An arginine on a helix, flanked by leucines, marks one end of the binding site on this target, a carrier domain-containing protein from Pseudomonadota. From there the site runs across a strand bearing aromatic side chains to a neighbouring loop. The binder is a nanobody of 116 residues. Every structure and every effect on binding described here is predicted by computation, and none is measured.

The target sequence is: MQYIAERILLFSEKKCSIRKEVRIRIGVPYPVQQDKVEFSVDRYTSGCRVEIEGIDECGFDLYGMDSLQAVNLASNIEPLIERLSGDYDFFWLSGEPYFDEEDEVD

The starting nanobody is: QVQLQESGGGLVQAGGSLRLSCAASGNTSFIYVMGWYRQAPGKEREFVAGIQDDFTMYADSVKGRFTISRDNAKNTVYLQMNSLKPEDTAVYYCAAEDELREGKYWGQGTQVTVSS

Predicted complex (target, then binder):
């Protein structure tokens, strides 16, 4: 898949001190093909794929009325990371916690 | 977990209208797409309509007749069904998906019967 953007973070399993890299990649937006989806496709209907590498969760596609909306929706990765944080801890490459915006806790 | 509760089904004459509602409760912060499927006797469950943020999706068979909308304050989606046909007779199921697509959450279904 060709990518237009990526974020690289560290993650660990809960109660585990080993941190590994995870890459969240935003694909090039594409025109949706009618035979690939269950819904009626309009003239500018576009998809944008989000892929996760490092955690065995693969990826999913987001859709919009046009490519701008599809990319905008795909780029909002905070809910995705929040969902995964039930099973994993996430960190910036600096080592700081991803979600600890109020305090620096070390 | 997410629980989905449908309402608004019933019996209506062809050409009539119904409005279905689906209220979501539980841990809804991860729900990305909500929508409606339907299943007629002896047929497979089929997609009807969905909503992903402000992007709406419709099956070809209902486009122009059905409208999906969402009230985020109430965690509720609606399906306005106009110009109903006997072919629309089915059990209508509310569905919700999280962003990881680890599974779909389903309501219990509501019967819609369109008499000729």
């Amino acid at each position: 898949m060709q990518y237009i953007a990526e974020r690289i973070l560290l993650f660990s399993e809960k109660k585990c001190s080993i941190r590994k890299e995870v890459r969240i990649r935003i694909g090039v937006p594409y025109p949706v093909q009618q035979d690939k989806v269950e819904f009626s496709v309009d003239r500018y209907t576009s998809g944008c794929r989000v892929e996760i590498e490092g955690i065995d969760e693969c990826g999913f596609d987001l859709y919009g009325m046009d490519s701008l909306q599809a990319v905008n929706l795909a780029s909002n990765i905070e809910p995705l990371i929040e969902r995964l944080s039930g099973d994993y801890d996430f960190f910036w490459l600096s080592g700081e916690p991803y979600f600890d915006e109020e305090d620096e806790v070390d | 977990q997410v629980q989905l509760q449908e309402s608004g089904g019933g019996l209506v004459q062809a050409g009539g209208s119904l409005r279905l509602s689906c209220a979501a409760s539980g841990n809804t912060s991860f729900i990305y797409v909500m929508g409606w499927y339907r299943q007629a006797p002896g047929k497979e469950r089929e997609f009807v309509a969905g909503i992903q943020d402000d992007f709406t999706m419709y099956a070809d068979s209902v486009k122009g007749r059905f409208t999906i909308s969402r009230d985020n304050a109430k965690n509720t989606v609606y399906l306005q069904m106009n110009s109903l046909k006997p072919e629309d007779t089915a059990v209508y199921y509310c569905a919700a998906e999280d962003e990881l697509r680890e599974g779909k959450y389903w309501g219990q279904g509501t019967q819609v019967t369109v008499s000729s």

Residues are numbered sequentially along each chain, with no antibody numbering scheme. In the starting model, the nanobody's CDR1 and CDR3 loops meet the helix carrying the target's Arg83 and the strand beginning near its Phe60. CDR2 and the adjoining framework lie against the target's Tyr63 and its loop around Phe39. Each trial makes one edit to the best design so far, initially this starting sequence, and is compared with it.

The first trial changes arginine 101 to tyrosine in CDR3, and predicted binding is about the same. The arginine rests against the target's Phe60 and hydrogen-bonds to the backbone of its Asp61. The tyrosine leans on the target's Arg83 instead, while the binder's Phe55 loses touch with the target's Thr45. The new contact may offset the old ones, and the edit is not kept.

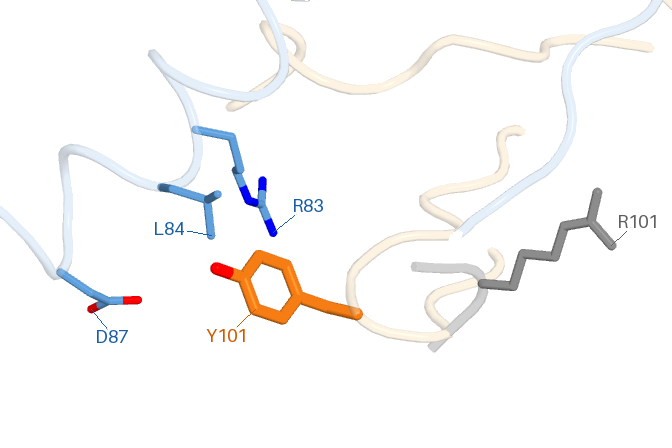
Arginine 101 to tyrosine near the target's Arg83, Leu84 and Asp87, with the old binder laid onto the new pose, the old side chain gray, the new one orange and target residues blue. Each close-up shows one of several predicted models, with close polar atoms joined by dashes; a bond that most other predictions lack is treated as absent in the text.

Changing tyrosine 58 to histidine in CDR2 also scores level with the starting design. Both residues form a backbone-to-backbone hydrogen bond with the target's Ser40, which probably explains why the side chain can be exchanged. The binder's Asp60 gains some contact with the same serine, to no evident benefit. Tyr58 stays.

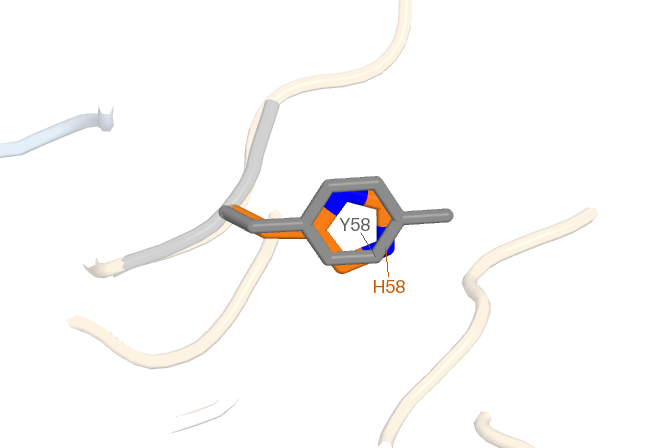
Tyrosine 58 to histidine, with no target residue close enough to be drawn.

The edit of glutamate 102 to serine, in CDR3, makes no real difference to the prediction. The glutamate forms a salt bridge with the target's Arg83, whereas the serine has no lasting contact with the target. The bridge appears dispensable, perhaps because the binder's Asp98 also pairs with that arginine. The edit is dropped.

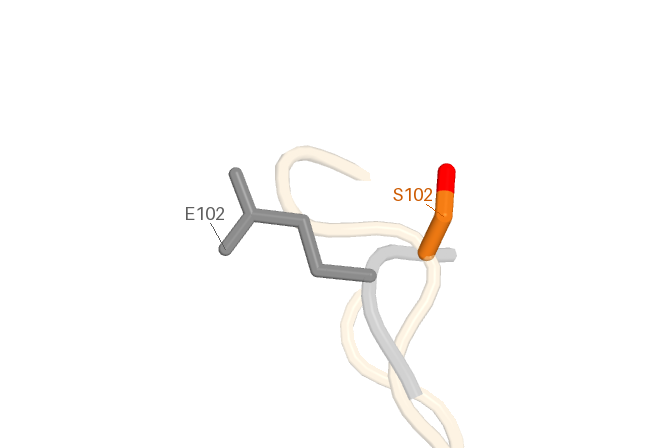
Glutamate 102 to serine, with the old binder laid onto the new pose and no target residue near enough to be drawn.

In CDR1, phenylalanine 30 to tyrosine comes out even. The phenylalanine lies against the target's Glu82 and Arg83, and the tyrosine retains only the arginine. Either ring can cover part of an arginine side chain, and the added hydroxyl finds no hydrogen-bond partner on the target. Phe30 remains.

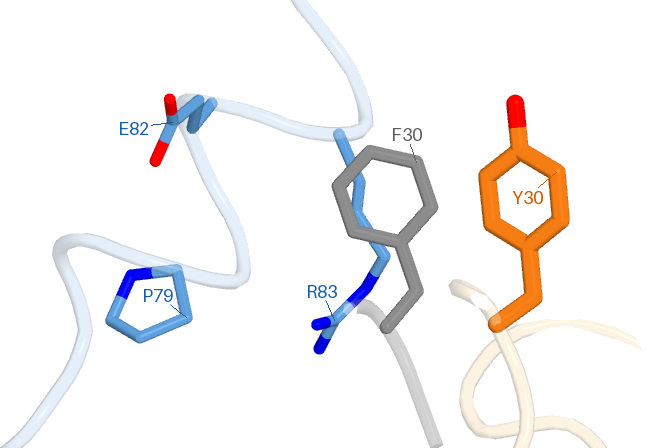
Phenylalanine 30 to tyrosine beside the target's Pro79, Glu82 and Arg83.

The next trial changes leucine 100 to asparagine, which is predicted to destabilize the complex severely. This CDR3 leucine nestles among the target's Leu80, Leu84 and Arg83. With asparagine the binder cannot be placed reliably, so there are no new contacts to interpret. The two side chains are similar in size, which suggests that a polar amide is a poor substitute for hydrocarbon on this greasy helix face. Leu100 is retained.

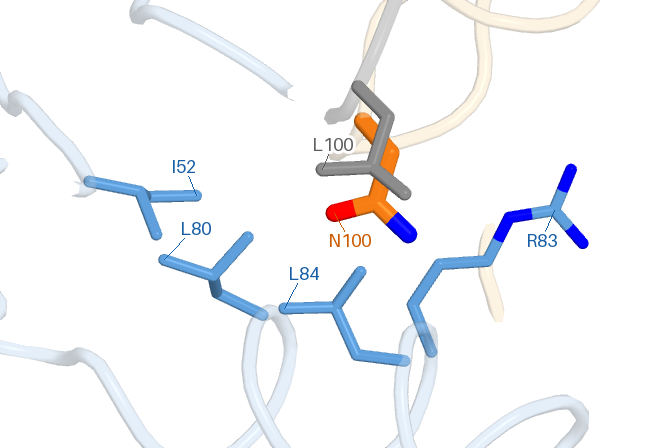
Leucine 100 to asparagine, laid onto the earlier design's pose, with the target's Ile52, Leu80, Arg83 and Leu84.

With phenylalanine 55 changed to histidine in CDR2, the nanobody is predicted to bind far more weakly. The phenylalanine sits among the target's Phe39, Thr45, Tyr63, Gly64 and Met65, a largely nonpolar cluster where loops meet the strand. The histidine variant yields no dependable binding arrangement. A smaller, more polar ring apparently cannot do the same job, and the edit is rejected.

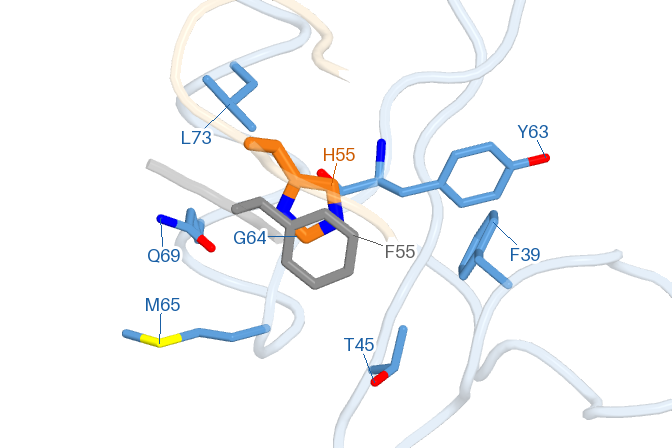
Phenylalanine 55 to histidine among the target's Phe39, Thr45, Tyr63, Gly64 and Met65.

Aspartate 53 to phenylalanine, also in CDR2, leaves predicted binding essentially unchanged. The aspartate touches the target's Leu73, while the ring turns to its Leu62. Elsewhere, the binder's Ser29 and Gln52 gain hydrogen bonds to the target's Arg83 and Asp61 backbone, respectively, and the binder's Glu99 takes over Asp98's salt bridge to Arg83. The binder's Tyr32 and Phe55 lose contact with the target's Leu62 and Met65, respectively. Gains and losses seem to cancel, and the edit is set aside.

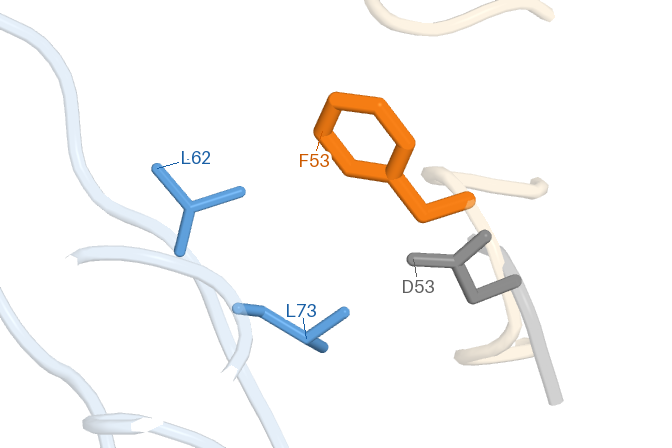
Aspartate 53 to phenylalanine with the target's Leu62 and Leu73.

Replacing glutamate 99 with methionine in CDR3 scores neither above nor below the best design so far. The glutamate contacts the target's Phe60 and Pro79 and hydrogen-bonds to its Leu80 backbone. Methionine lies against Phe60 and Leu80, so a polar bond is traded for nonpolar contact, evidently at about equal value. Glu99 stays for this round.

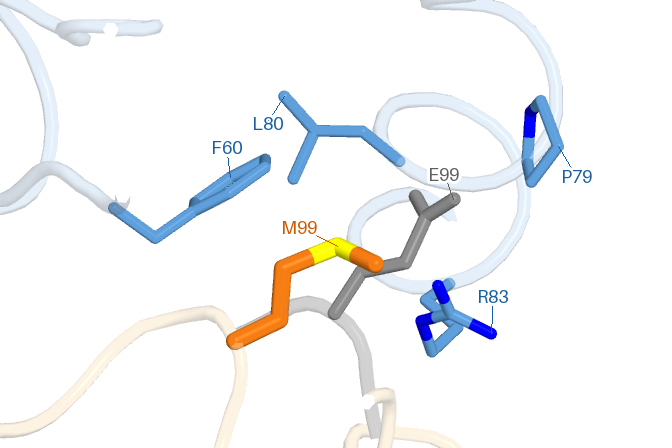
Glutamate 99 to methionine near the target's Phe60, Pro79, Leu80 and Arg83.

Phenylalanine 55 to valine comes out far behind in the prediction. Where the ring fills the cluster around the target's Phe39 and Tyr63, valine only grazes the target's Tyr63, Gln69 and Leu73. The binder's Leu100 also loses its contact with the target's Arg83. Being hydrophobic seems insufficient here, since a short branched side chain cannot cover the same surface. The edit is discarded.

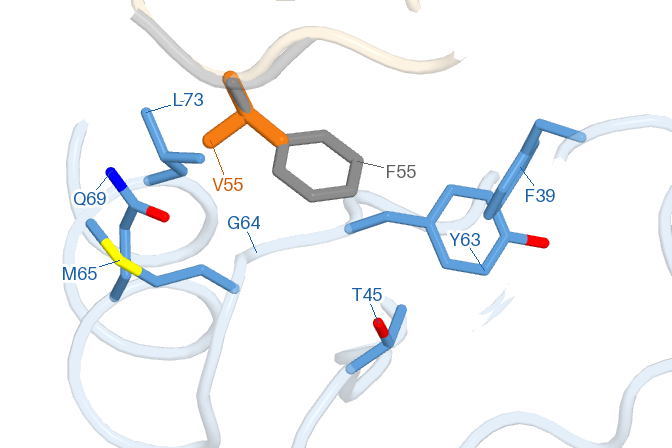
Phenylalanine 55 to valine with the target's Phe39, Tyr63, Met65, Gln69 and Leu73.

Two positions along CDR2, methionine 57 to valine scores far below the best design so far. The methionine lies against the target's Phe39, and with valine the model settles on no trustworthy placement. A long, flexible side chain may be needed to reach that ring, although branching next to the backbone could also disturb the binder locally. Met57 is kept.

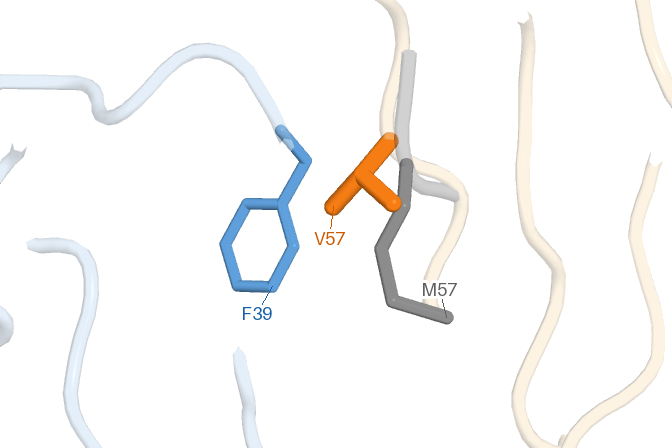
Methionine 57 to valine beside the target's Phe39.

Phenylalanine 55 to glutamine is predicted to destabilize the complex greatly. The ring's contacts with the target's Phe39, Tyr63 and their neighbours give way to a complex too uncertain to describe. Glutamine has length but is polar and lacks a broad face. Taken with histidine and valine, it suggests that this position needs bulk and nonpolar character together, and Phe55 stays.

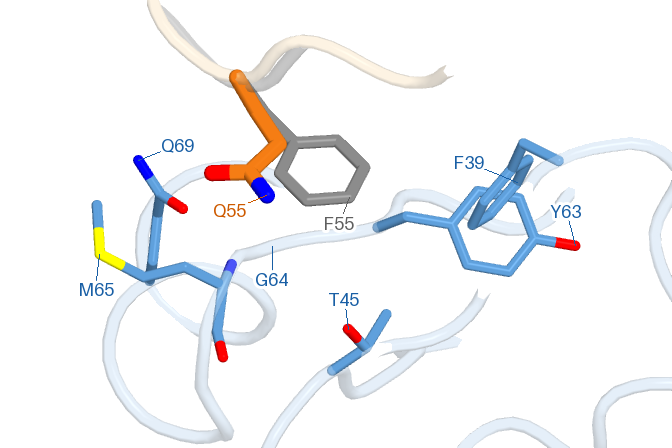
Phenylalanine 55 to glutamine, laid onto the earlier design's pose, with the target's Phe39, Thr45, Tyr63 and Met65.

The edit of glutamate 99 to serine is neutral in the prediction. Serine still touches the target's Phe60 but gives up its Pro79 and the hydrogen bond to its Leu80 backbone. The binder's Tyr32 gains contact with Phe60, and its Phe55 loses the target's Thr45. As with methionine, the glutamate's charge and hydrogen bond appear to be worth little. The edit is not adopted.

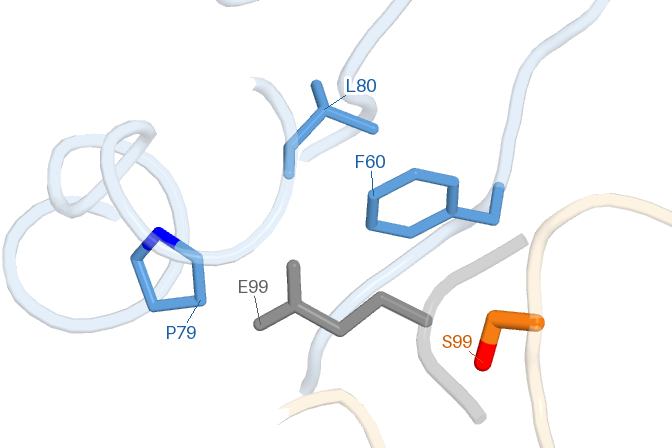
Glutamate 99 to serine near the target's Phe60, Pro79 and Leu80.

Changing aspartate 53 to glycine is predicted to stabilize the complex. Without a side chain, this position only brushes the target's Leu73. The binder's Tyr32 leaves the target's Leu62 and hydrogen-bonds to its Leu80 backbone, while the binder's Phe55 loses the target's Thr45. Removing the charge is unlikely to be the whole explanation, because phenylalanine does that without benefit. Glycine may give CDR2 room or backbone freedom to settle. This variant becomes the best design so far.

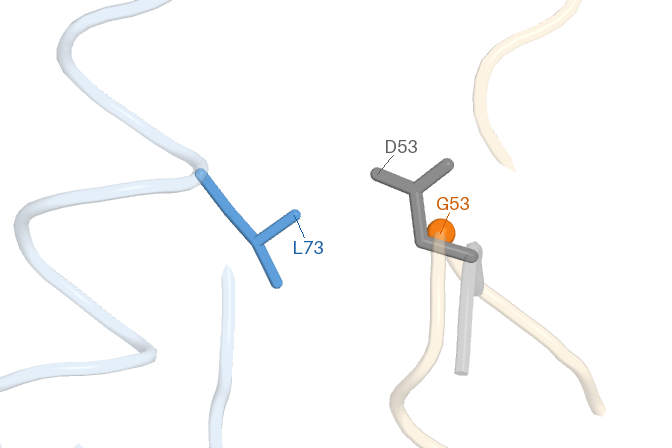
Aspartate 53 to glycine beside the target's Leu73.

On this Gly53 background, tyrosine 32 to phenylalanine in CDR1 scores about the same. The tyrosine now contacts the target's Phe60 and Pro79 as well as bonding to its Leu80 backbone, and phenylalanine keeps only Phe60. Losing the hydroxyl costs nothing evident, so that hydrogen bond probably does not account for the gain from glycine. Tyr32 is retained.

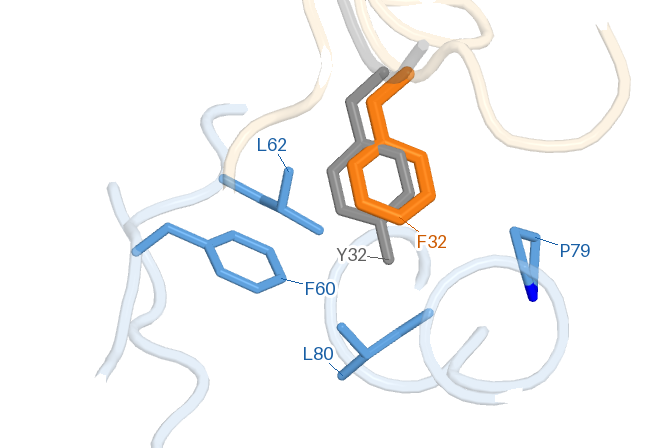
Tyrosine 32 to phenylalanine with the target's Phe60, Leu62, Pro79 and Leu80.

Phenylalanine 30 to leucine leaves the predicted stability of the complex where it is. In the current design the phenylalanine touches only the target's Arg83, and leucine does likewise, so an aromatic ring seems unnecessary. The hydrogen bond from the binder's Tyr32 to the target's Leu80 disappears, again without penalty. The edit is not carried forward.

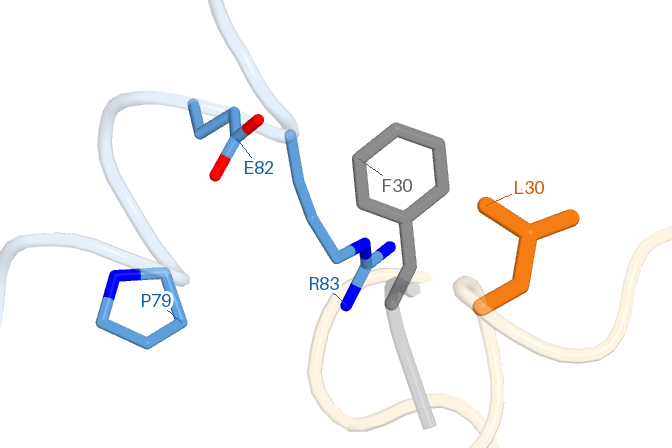
Phenylalanine 30 to leucine near the target's Pro79, Glu82 and Arg83.

With aspartate 98 changed to isoleucine in CDR3, the binder is predicted to bind about as tightly as before. A salt bridge to the target's Arg83 becomes a nonpolar contact with the same residue, and the binder's Tyr32 loses its bond to the target's Leu80. Arginine offers a hydrocarbon stem as well as a charged tip, which may be why either partner serves. Asp98 stays.

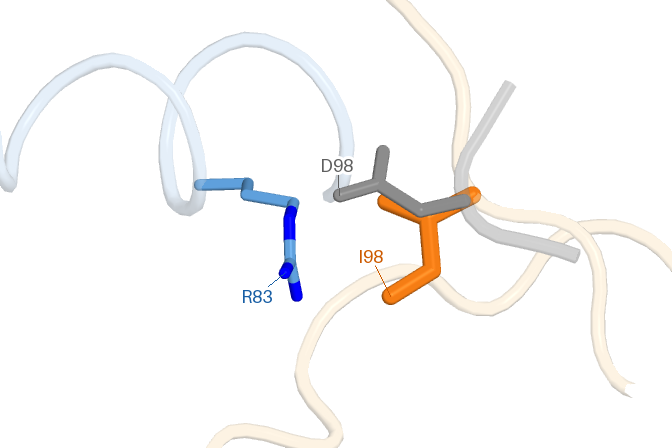
Aspartate 98 to isoleucine beside the target's Arg83.

Phenylalanine 30 to methionine comes out behind in the prediction. Methionine touches more of the target's helix, adding Pro79 and Leu80 to Arg83. The binder's Tyr32 returns to the target's Leu62 and loses its bond to Leu80, but that bond also vanishes in neutral trials. The contacts do not explain the setback, and they show that touching more residues need not help. The edit is rejected.

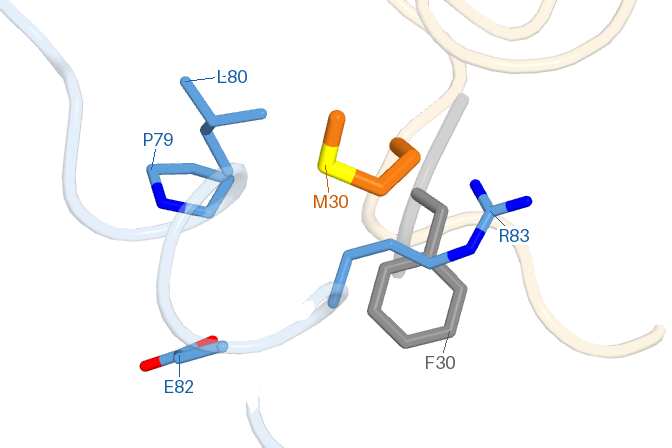
Phenylalanine 30 to methionine with the target's Pro79, Leu80, Glu82 and Arg83.

The edit of glutamate 99 to valine gives a nanobody that is predicted to bind more tightly. In the Gly53 design the glutamate touches only the target's Phe60. Valine instead sits against the target's Leu80 and Arg83, alongside the binder's Leu100. Methionine also reaches Leu80 without a gain, so valine's compact, branched shape may matter, though methionine and serine are tested only with Asp53 present. The edit is kept.

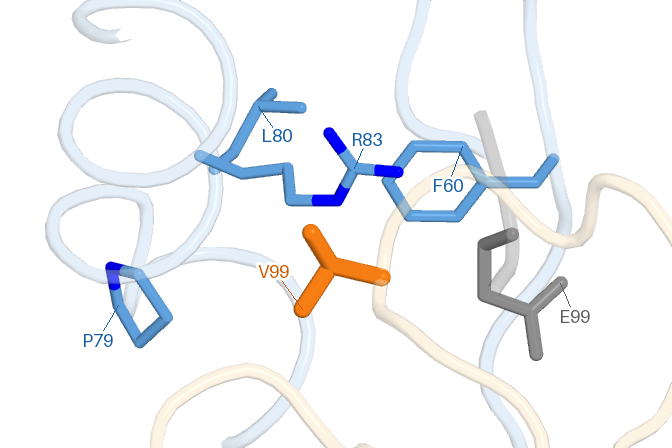
Glutamate 99 to valine with the target's Phe60, Pro79, Leu80 and Arg83.

The best design overall carries two edits, aspartate 53 to glycine and glutamate 99 to valine. It scores above the starting nanobody, and its modelled interface is of moderate confidence.

Its sequence is: QVQLQESGGGLVQAGGSLRLSCAASGNTSFIYVMGWYRQAPGKEREFVAGIQGDFTMYADSVKGRFTISRDNAKNTVYLQMNSLKPEDTAVYYCAAEDVLREGKYWGQGTQVTVSS

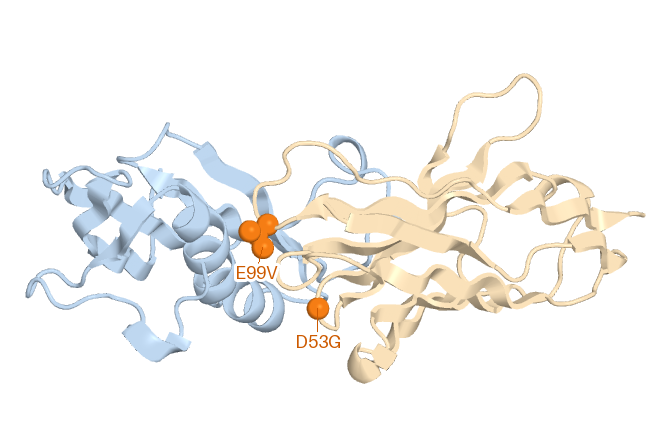
The final complex, with the target pale blue, the binder pale orange and the side chains that differ from the start as orange spheres.

For this target, the predictions favor a binder that covers two nonpolar patches. At the patch formed by the target's Phe39, Tyr63, Gly64 and Met65, they favor a large hydrophobic ring at binder position 55, supported by the long side chain of Met57. On the helix face formed by the target's Leu80, Arg83 and Leu84, they favor leucine at binder position 100 with a compact valine at 99. Glycine is the preferred residue of those tried at binder position 53.

Polar contacts surround these patches in the final model. The binder's Gln52 and Asp54 hydrogen-bond to the target's Tyr63 backbone and Gln69, respectively, and its Tyr58, Asp60 and Lys63 hold the target's Ser40, with Lys63 also pairing with the target's Asp42. Of these positions only 58 is varied, so the value of those bonds is untested. Binder positions 32, 58, 98, 101 and 102 each tolerate the substitution tried, and neither salt bridge from 98 or 102 to the target's Arg83 appears essential by itself. Binder position 30 accepts phenylalanine, tyrosine or leucine, but methionine is disfavored. Above all, the predictions argue against a smaller or more polar residue at 55, a short branched one at 57 and a polar one at 100.